Tuning a nanobody against YlxQ

The target is YlxQ, a putative ribosomal protein from Lactobacillaceae. The site is a mostly helical surface, and the binder is a nanobody.

Target sequence, possibly a single domain of the protein: MINKDNQILNLVGLAMRAGKLVLGTEPTLSAIRGQKVFLVFFPSDGGKSQAKKFADKSNFYNIKLVQDYTKKQLTDAIGVNRGVFAIADQGFSRKIKQLISEKERN

Starting nanobody: DVQLVESGGGLVQAGGSLRLSCAASGFLISNDVMYWGRQAPGKGREWVSGISVGVGFTAYASSVKGRFTISRDNAKNTLYLQMNNLKPEDTALYYCARYRYEGPTGPFEYWGQGTQVTVSS

A model of the two together, with the target as the first chain:
Amino acid sequence: MINKDNQILNLVGLAMRAGKLVLGTEPTLSAIRGQKVFLVFFPSDGGKSQAKKFADKSNFYNIKLVQDYTKKQLTDAIGVNRGVFAIADQGFSRKIKQLISEKERN
Amino acid sequence: DVQLVESGGGLVQAGGSLRLSCAASGFLISNDVMYWGRQAPGKGREWVSGISVGVGFTAYASSVKGRFTISRDNAKNTLYLQMNNLKPEDTALYYCARYRYEGPTGPFEYWGQGTQVTVSS
């Protein structure tokens, strides 16, 4: 039985295979400013200064930021050593947001 | 062992239809994320369509949306790709792939050998 976190990370992995991720710190910040992404991931064990930068930018541009997963979880899910990325597709983003919301409601 | 065997390819006239099958063994497709990809001569691999059976999600590349439909039969442990209104640019080797994130052991990705689809004008 796959838990909710694995379901979310599986869809993130599928989004990567579909070519729908913007990868890396600076490309992700640029995409947030350009409002070309709908969901941002920053690792839970990332640096505090960078975490605040991403939180401030995501909030300013009204884009959801997910910090629930470690760098290892995120890099394992997408298959490359990039712990910061965003989803550039509405369909994937809406479904992943739905799963996150369901996880938070128990 | 995980095995994926594609079938259903062939030669078809433009505007025609084909249904591809991907028979899976060694895992249950109901528990995994699966996708179809293709590789045309002289081009890189292109993602075509994906499905997450457990969460009821499907997605399509823009080049095939509205013409292709991904589906599955859990009892037969088989993934399908229904291809309608085929065009010469759909000519490619089509393969199915399995992807599963399962925590610390990392992701497992497997793909089959593929089945050739050739669309003549």

Everything said here about structures and binding comes from computed predictions, not measurements. Residues are numbered sequentially along each chain, without an antibody numbering scheme.

At the outset, the nanobody's CDR2 loop lies against target Q7, L11, G91, F92, K95 and L99. CDR1 and framework residue W47 cover target N10, L14, R17 and A18, while CDR3 reaches from that helix to target D76 and A77. Each design is made from the best so far, the incumbent, and compared with it.

What's the binding outcome of F57D? Prediction: a large reduction. In CDR2, F57 rests against target L11, G91, F92 and K95, but with aspartate there the nanobody cannot be placed reliably. A short, charged side chain is probably a poor match for this largely nonpolar patch. The starting design stays.

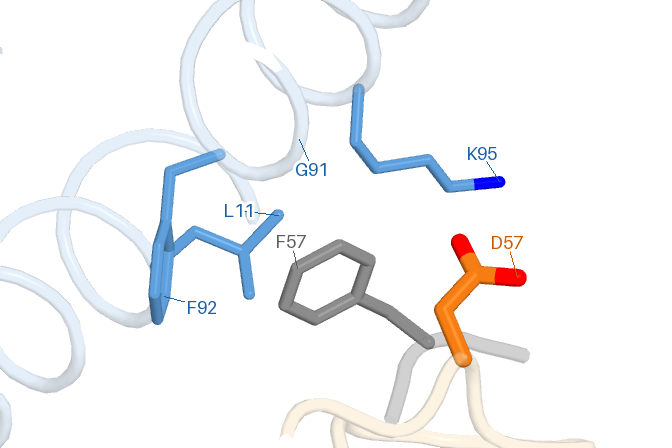
F57D laid onto the earlier pose, with the old side chain gray, the new one orange, and target L11, G91, F92 and K95 blue. Here and below, any dashes link polar atoms that lie close in one sampled model; the text goes by what most predictions agree on, which may be fewer bonds.

Does the variant with G54E, P104L and G106R hold on to the target more tightly? Prediction: seemingly yes. In CDR2, G54 only grazes target Q7, whereas E54 leans on it and forms a hydrogen bond. In CDR3, P104 brushes target K72 and D76, and G106 brushes D76, but neither replacement finds a lasting partner. The new bond may help, though no mutation is tested alone. All three carry forward.

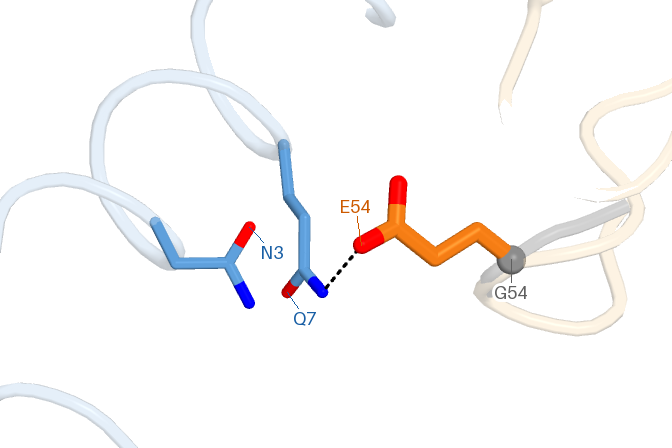
G54E beside target N3 and Q7.

Judge the Y99F variant: does binding drop? Prediction: no, it climbs. Nanobody Y99, in CDR3, lies against target N10, G13 and R17 and hydrogen-bonds to the backbone of A77. Phenylalanine lacks the hydroxyl, so it gives up that bond, but it keeps the other contacts and packs against A77. The ring seems to matter more than the bond. Y99F joins the incumbent.

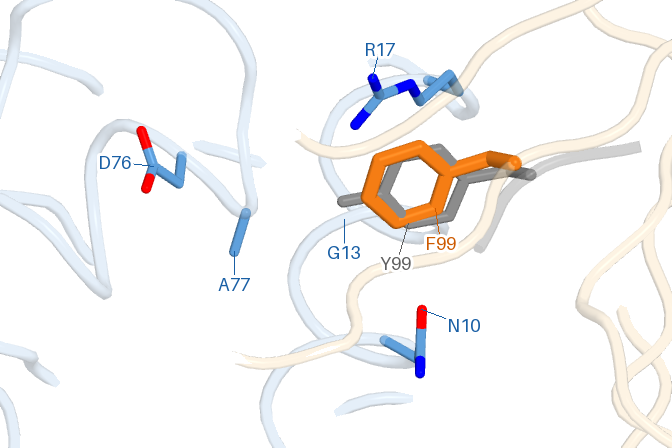
Y99F among target N10, G13, R17, D76 and A77.

Compared with the incumbent, has the S52T version improved binding? Prediction: no, binding is on a par. In CDR2, S52 hardly reaches target L11, while threonine's extra methyl group comes with a firmer contact. Meanwhile nanobody V55 loses target L11 and its backbone hydrogen bond to K95, and nanobody F99 loses target N10. Gain and losses may cancel, and serine stays.

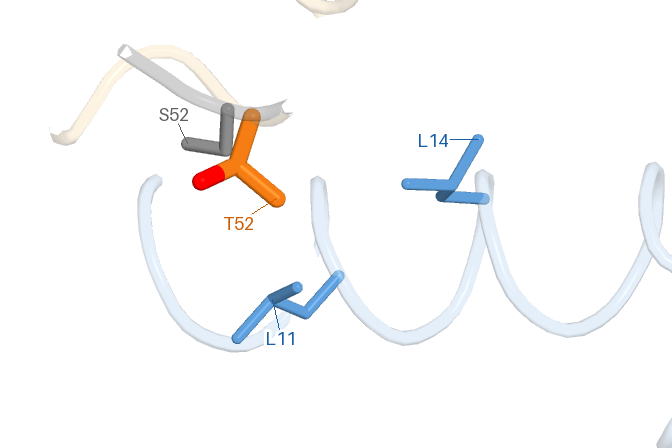
S52T next to target L11 and L14.

What's the binding outcome of F99Q? Prediction: a large reduction. The ring's packing against target N10, G13, R17 and A77 gives way to a hydrogen bond with the G13 backbone. The nanobody shifts, its Y35 leaves target L14, and its V55 loses both target Q7 and the bond to K95. A polar link apparently cannot replace the ring, so F99 stays.

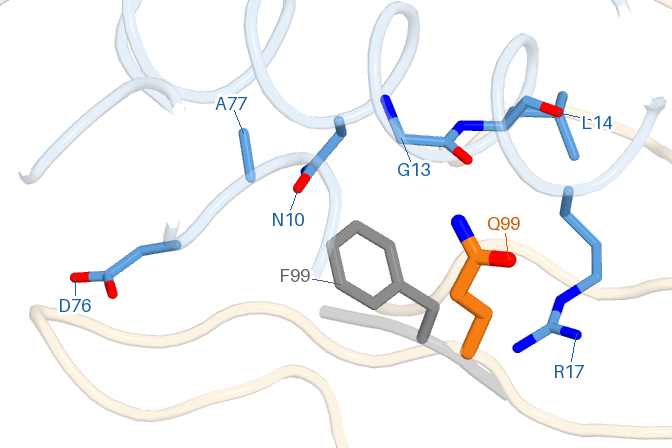
F99Q with target N10, G13, L14, R17 and A77.

Does the variant with E54S, Y101L and E102R grip the target more tightly? Prediction: seemingly not; its grip loosens. S54 loses the glutamate's hydrogen bond and only skims target Q7. In CDR3, Y101 spans target N6, L9, D76 and A77 and bonds to N10 through its backbone, whereas leucine merely rests on N10. R102 gives up a faint contact with target N6, and nanobody E109 gains packing against target R17. The losses at 54 and 101 are plausible causes, but they cannot be separated here. Nothing is kept.

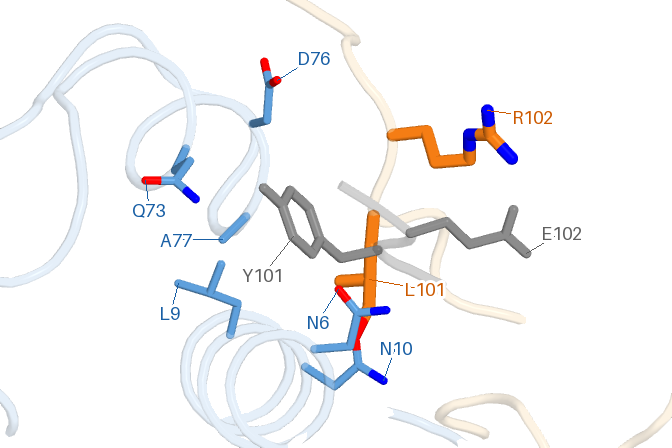
Y101L and E102R near target N6, L9, N10, D76 and A77.

Judge F99E: does binding drop? Prediction: yes, it drops steeply. Glutamate forms a salt bridge with target R17 but surrenders the ring's packing. Nanobody Y35 also loses target L14, and E54 its bond to target Q7. Even a complementary charge appears to be a poor trade for a broad nonpolar face, and the incumbent stands.

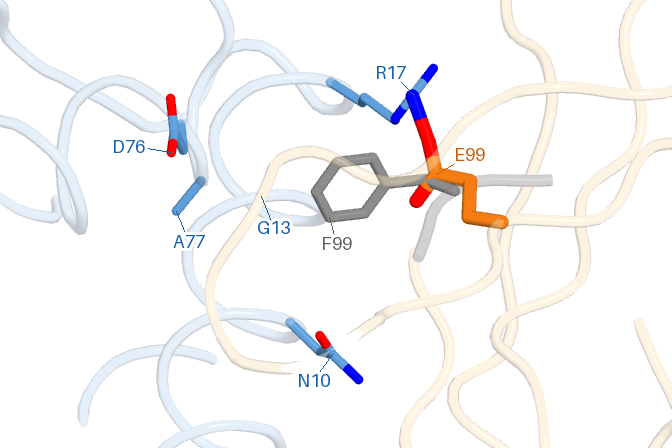
F99E among target N10, G13, R17, D76 and A77.

Against the incumbent, does E102R alone improve binding? Prediction: no, it is about level. Glutamate and arginine both just graze target N6, which may be why reversing the charge matters so little. This suggests that the earlier triple mutant's decline comes from E54S, Y101L or both. E102 stays.

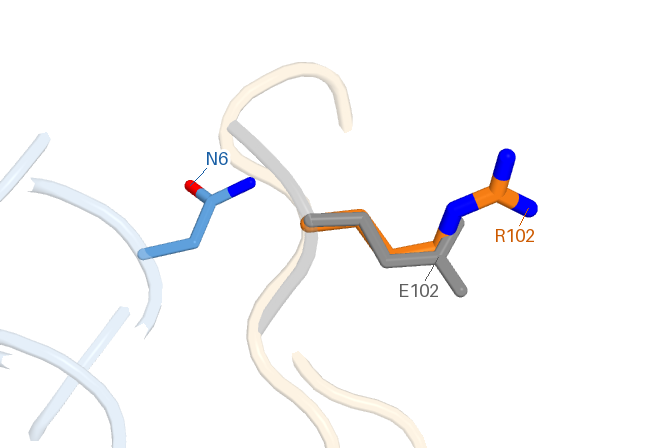
E102R beside target N6.

What's the binding outcome of V55I, A59L and E102K together? Prediction: a large reduction. I55 keeps target Q7 and L99 but loses L11 and K95, backbone bond included. Also in CDR2, L59 adds target G91 to alanine's contact with F92, while nanobody F57 loses both. K102, like the glutamate, hardly meets target N6. Elsewhere, E54 loses its bond to target Q7 and Y101 gains packing against target N10. The bulkier CDR2 residues may crowd F57, though neither is tested alone. The design is dropped.

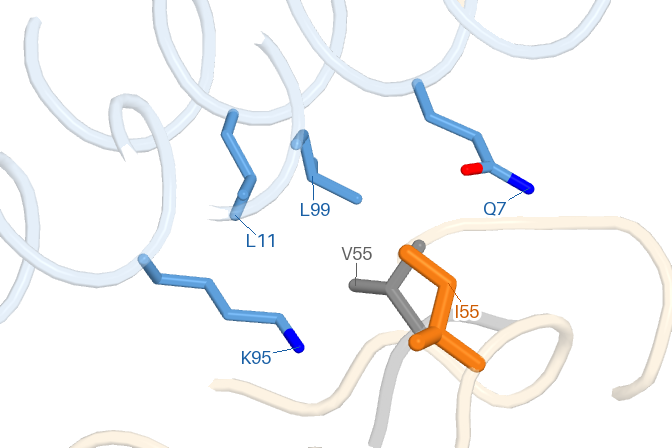
V55I with target Q7, L11, K95 and L99.

Does the variant with V55L, F57V and P107A hold on more tightly? Prediction: seemingly not; its grip loosens greatly. L55 retains target L11 but lets go of Q7, K95 and L99. V57 keeps target L11, F92 and K95 but misses G91. In CDR3, A107 only brushes target D76, where proline sits firmly, and nanobody Y35 again loses target L14. Packing thins in several places, so no single mutation can be blamed. None carries forward.

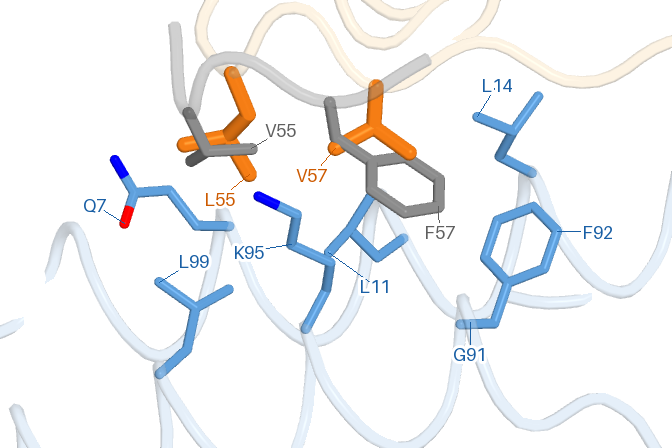
F57V and V55L facing target Q7, L11, G91, F92, K95 and L99.

Judge Y101Q: does binding fall? Prediction: yes, it falls. Glutamine preserves the backbone bond to target N10, touches A77 and adds a hydrogen bond to the A77 backbone, but it loses N6, L9 and D76. Nanobody L104 picks up target Q73. Tyrosine's wide coverage seems worth more than these gains, and Y101 stays.

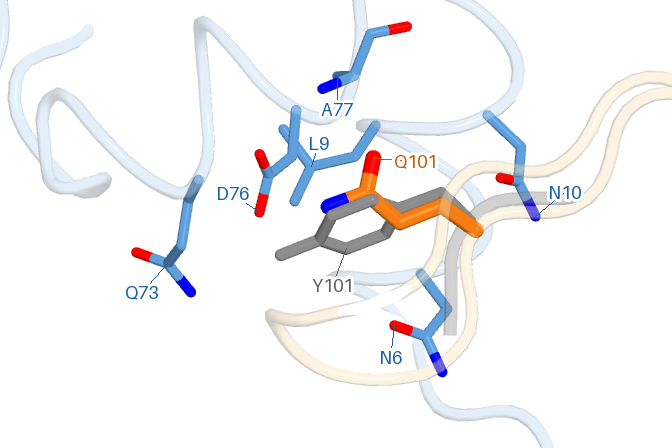
Y101Q among target N6, L9, N10, Q73, D76 and A77.

Compared with the incumbent, has F99G improved binding? Prediction: no, binding has declined sharply. With no side chain, position 99 has no stable hold on target N10, G13, R17 or A77, and the nanobody changes its seating. Glycine probably leaves a gap and may loosen the loop. F99 remains.

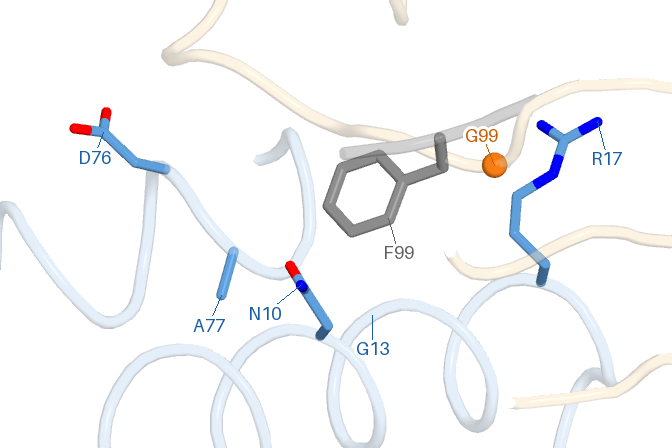
F99G with target N10, G13, R17, D76 and A77.

What's the binding outcome of S52G, F57L and Y101N? Prediction: a large reduction. G52 only skims target L11 and L14, L57 loses target L11, and N101 keeps just target A77 from tyrosine's partners. The nanobody moves, so that its N31 meets target I2 and Q7 and its D32 bonds to target N10. However, its Y35 leaves target L14 and R17, and its W47 leaves target A18. Shrinking these side chains together may undermine the original fit. The incumbent stands.

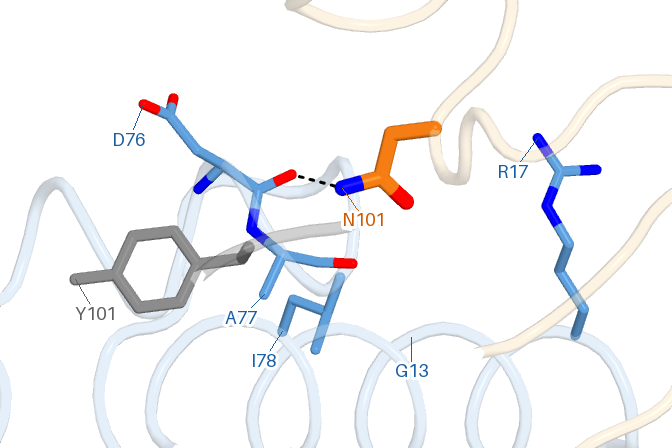
Y101N near target G13, R17, D76, A77 and I78, with the old binder laid onto the new pose.

Does the S52I variant hold on more tightly? Prediction: seemingly yes. Where serine scarcely reaches target L11, isoleucine settles against both L11 and L14. Nanobody R106 also gains target D76 and G79, although V55 loses target L11 and F99 loses target N10. Larger and less polar than threonine, isoleucine probably fills the space beside these leucines better. S52I joins the incumbent.

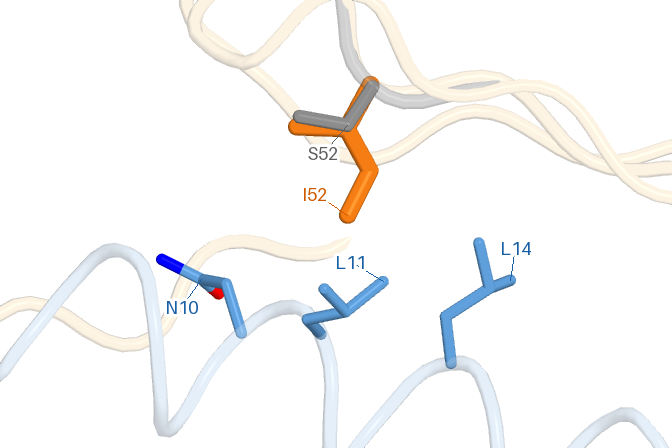
S52I next to target N10, L11 and L14.

Judge Y101N on its own: does binding drop? Prediction: yes, it drops. The backbone bond to target N10 survives, but the packing against N6, L9, D76 and A77 disappears, and nanobody R106 loses target G79. As with glutamine, an amide seems unable to cover what the ring covers. Y101 stays.

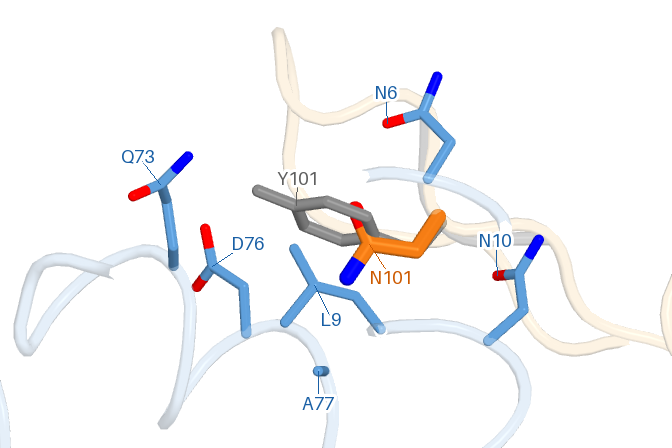
Y101N among target N6, L9, N10, Q73, D76 and A77.

With I52 now in the incumbent, does F99G improve binding? Prediction: no, binding declines sharply. Here F99 lies against target G13, L14 and R17, while glycine makes no lasting contact. Nanobody R106 also loses target D76 and G79. The added packing in CDR2 apparently cannot make up for the missing ring, and the mutation is dropped.

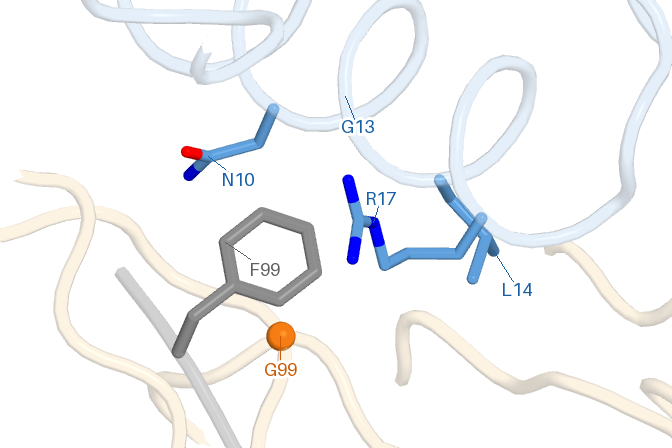
F99G with target N10, G13, L14 and R17.

The best design overall carries S52I, G54E, Y99F, P104L and G106R. It is predicted to bind far better than the start, with a confidently modelled interface.

Final nanobody: DVQLVESGGGLVQAGGSLRLSCAASGFLISNDVMYWGRQAPGKGREWVSGIIVEVGFTAYASSVKGRFTISRDNAKNTLYLQMNNLKPEDTALYYCARFRYEGLTRPFEYWGQGTQVTVSS

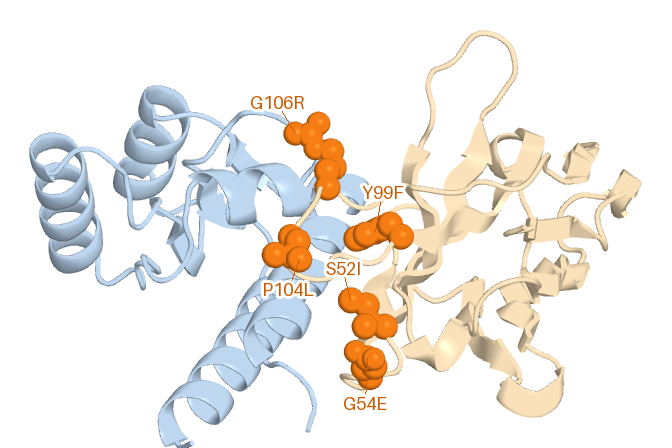
The final complex, with the target pale blue, the nanobody pale orange and side chains that differ from the start as orange spheres.

What does YlxQ want from a binder? The predictions favor well-fitted nonpolar packing. In CDR3, that means phenylalanine at 99, against target G13, L14 and R17, and tyrosine at 101, across target N6, L9, D76 and A77. In CDR2, it means phenylalanine at 57, on the patch around target F92, and isoleucine at 52, against target L11 and L14. Nanobody V55 and A59 are sensible to keep, though larger replacements appear only in combinations. Nanobody V33, Y35 and W47, and the salt bridge from E109 to target R17, also support the modelled interface but are never varied.

The predictions are indifferent to swapping glutamate for arginine at 102 and leave the separate value of E54, L104 and R106 unresolved. They argue against aspartate at 57, glycine at 99, and trading the ring at 99 or 101 for a polar side chain, even one that brings a new hydrogen bond or salt bridge.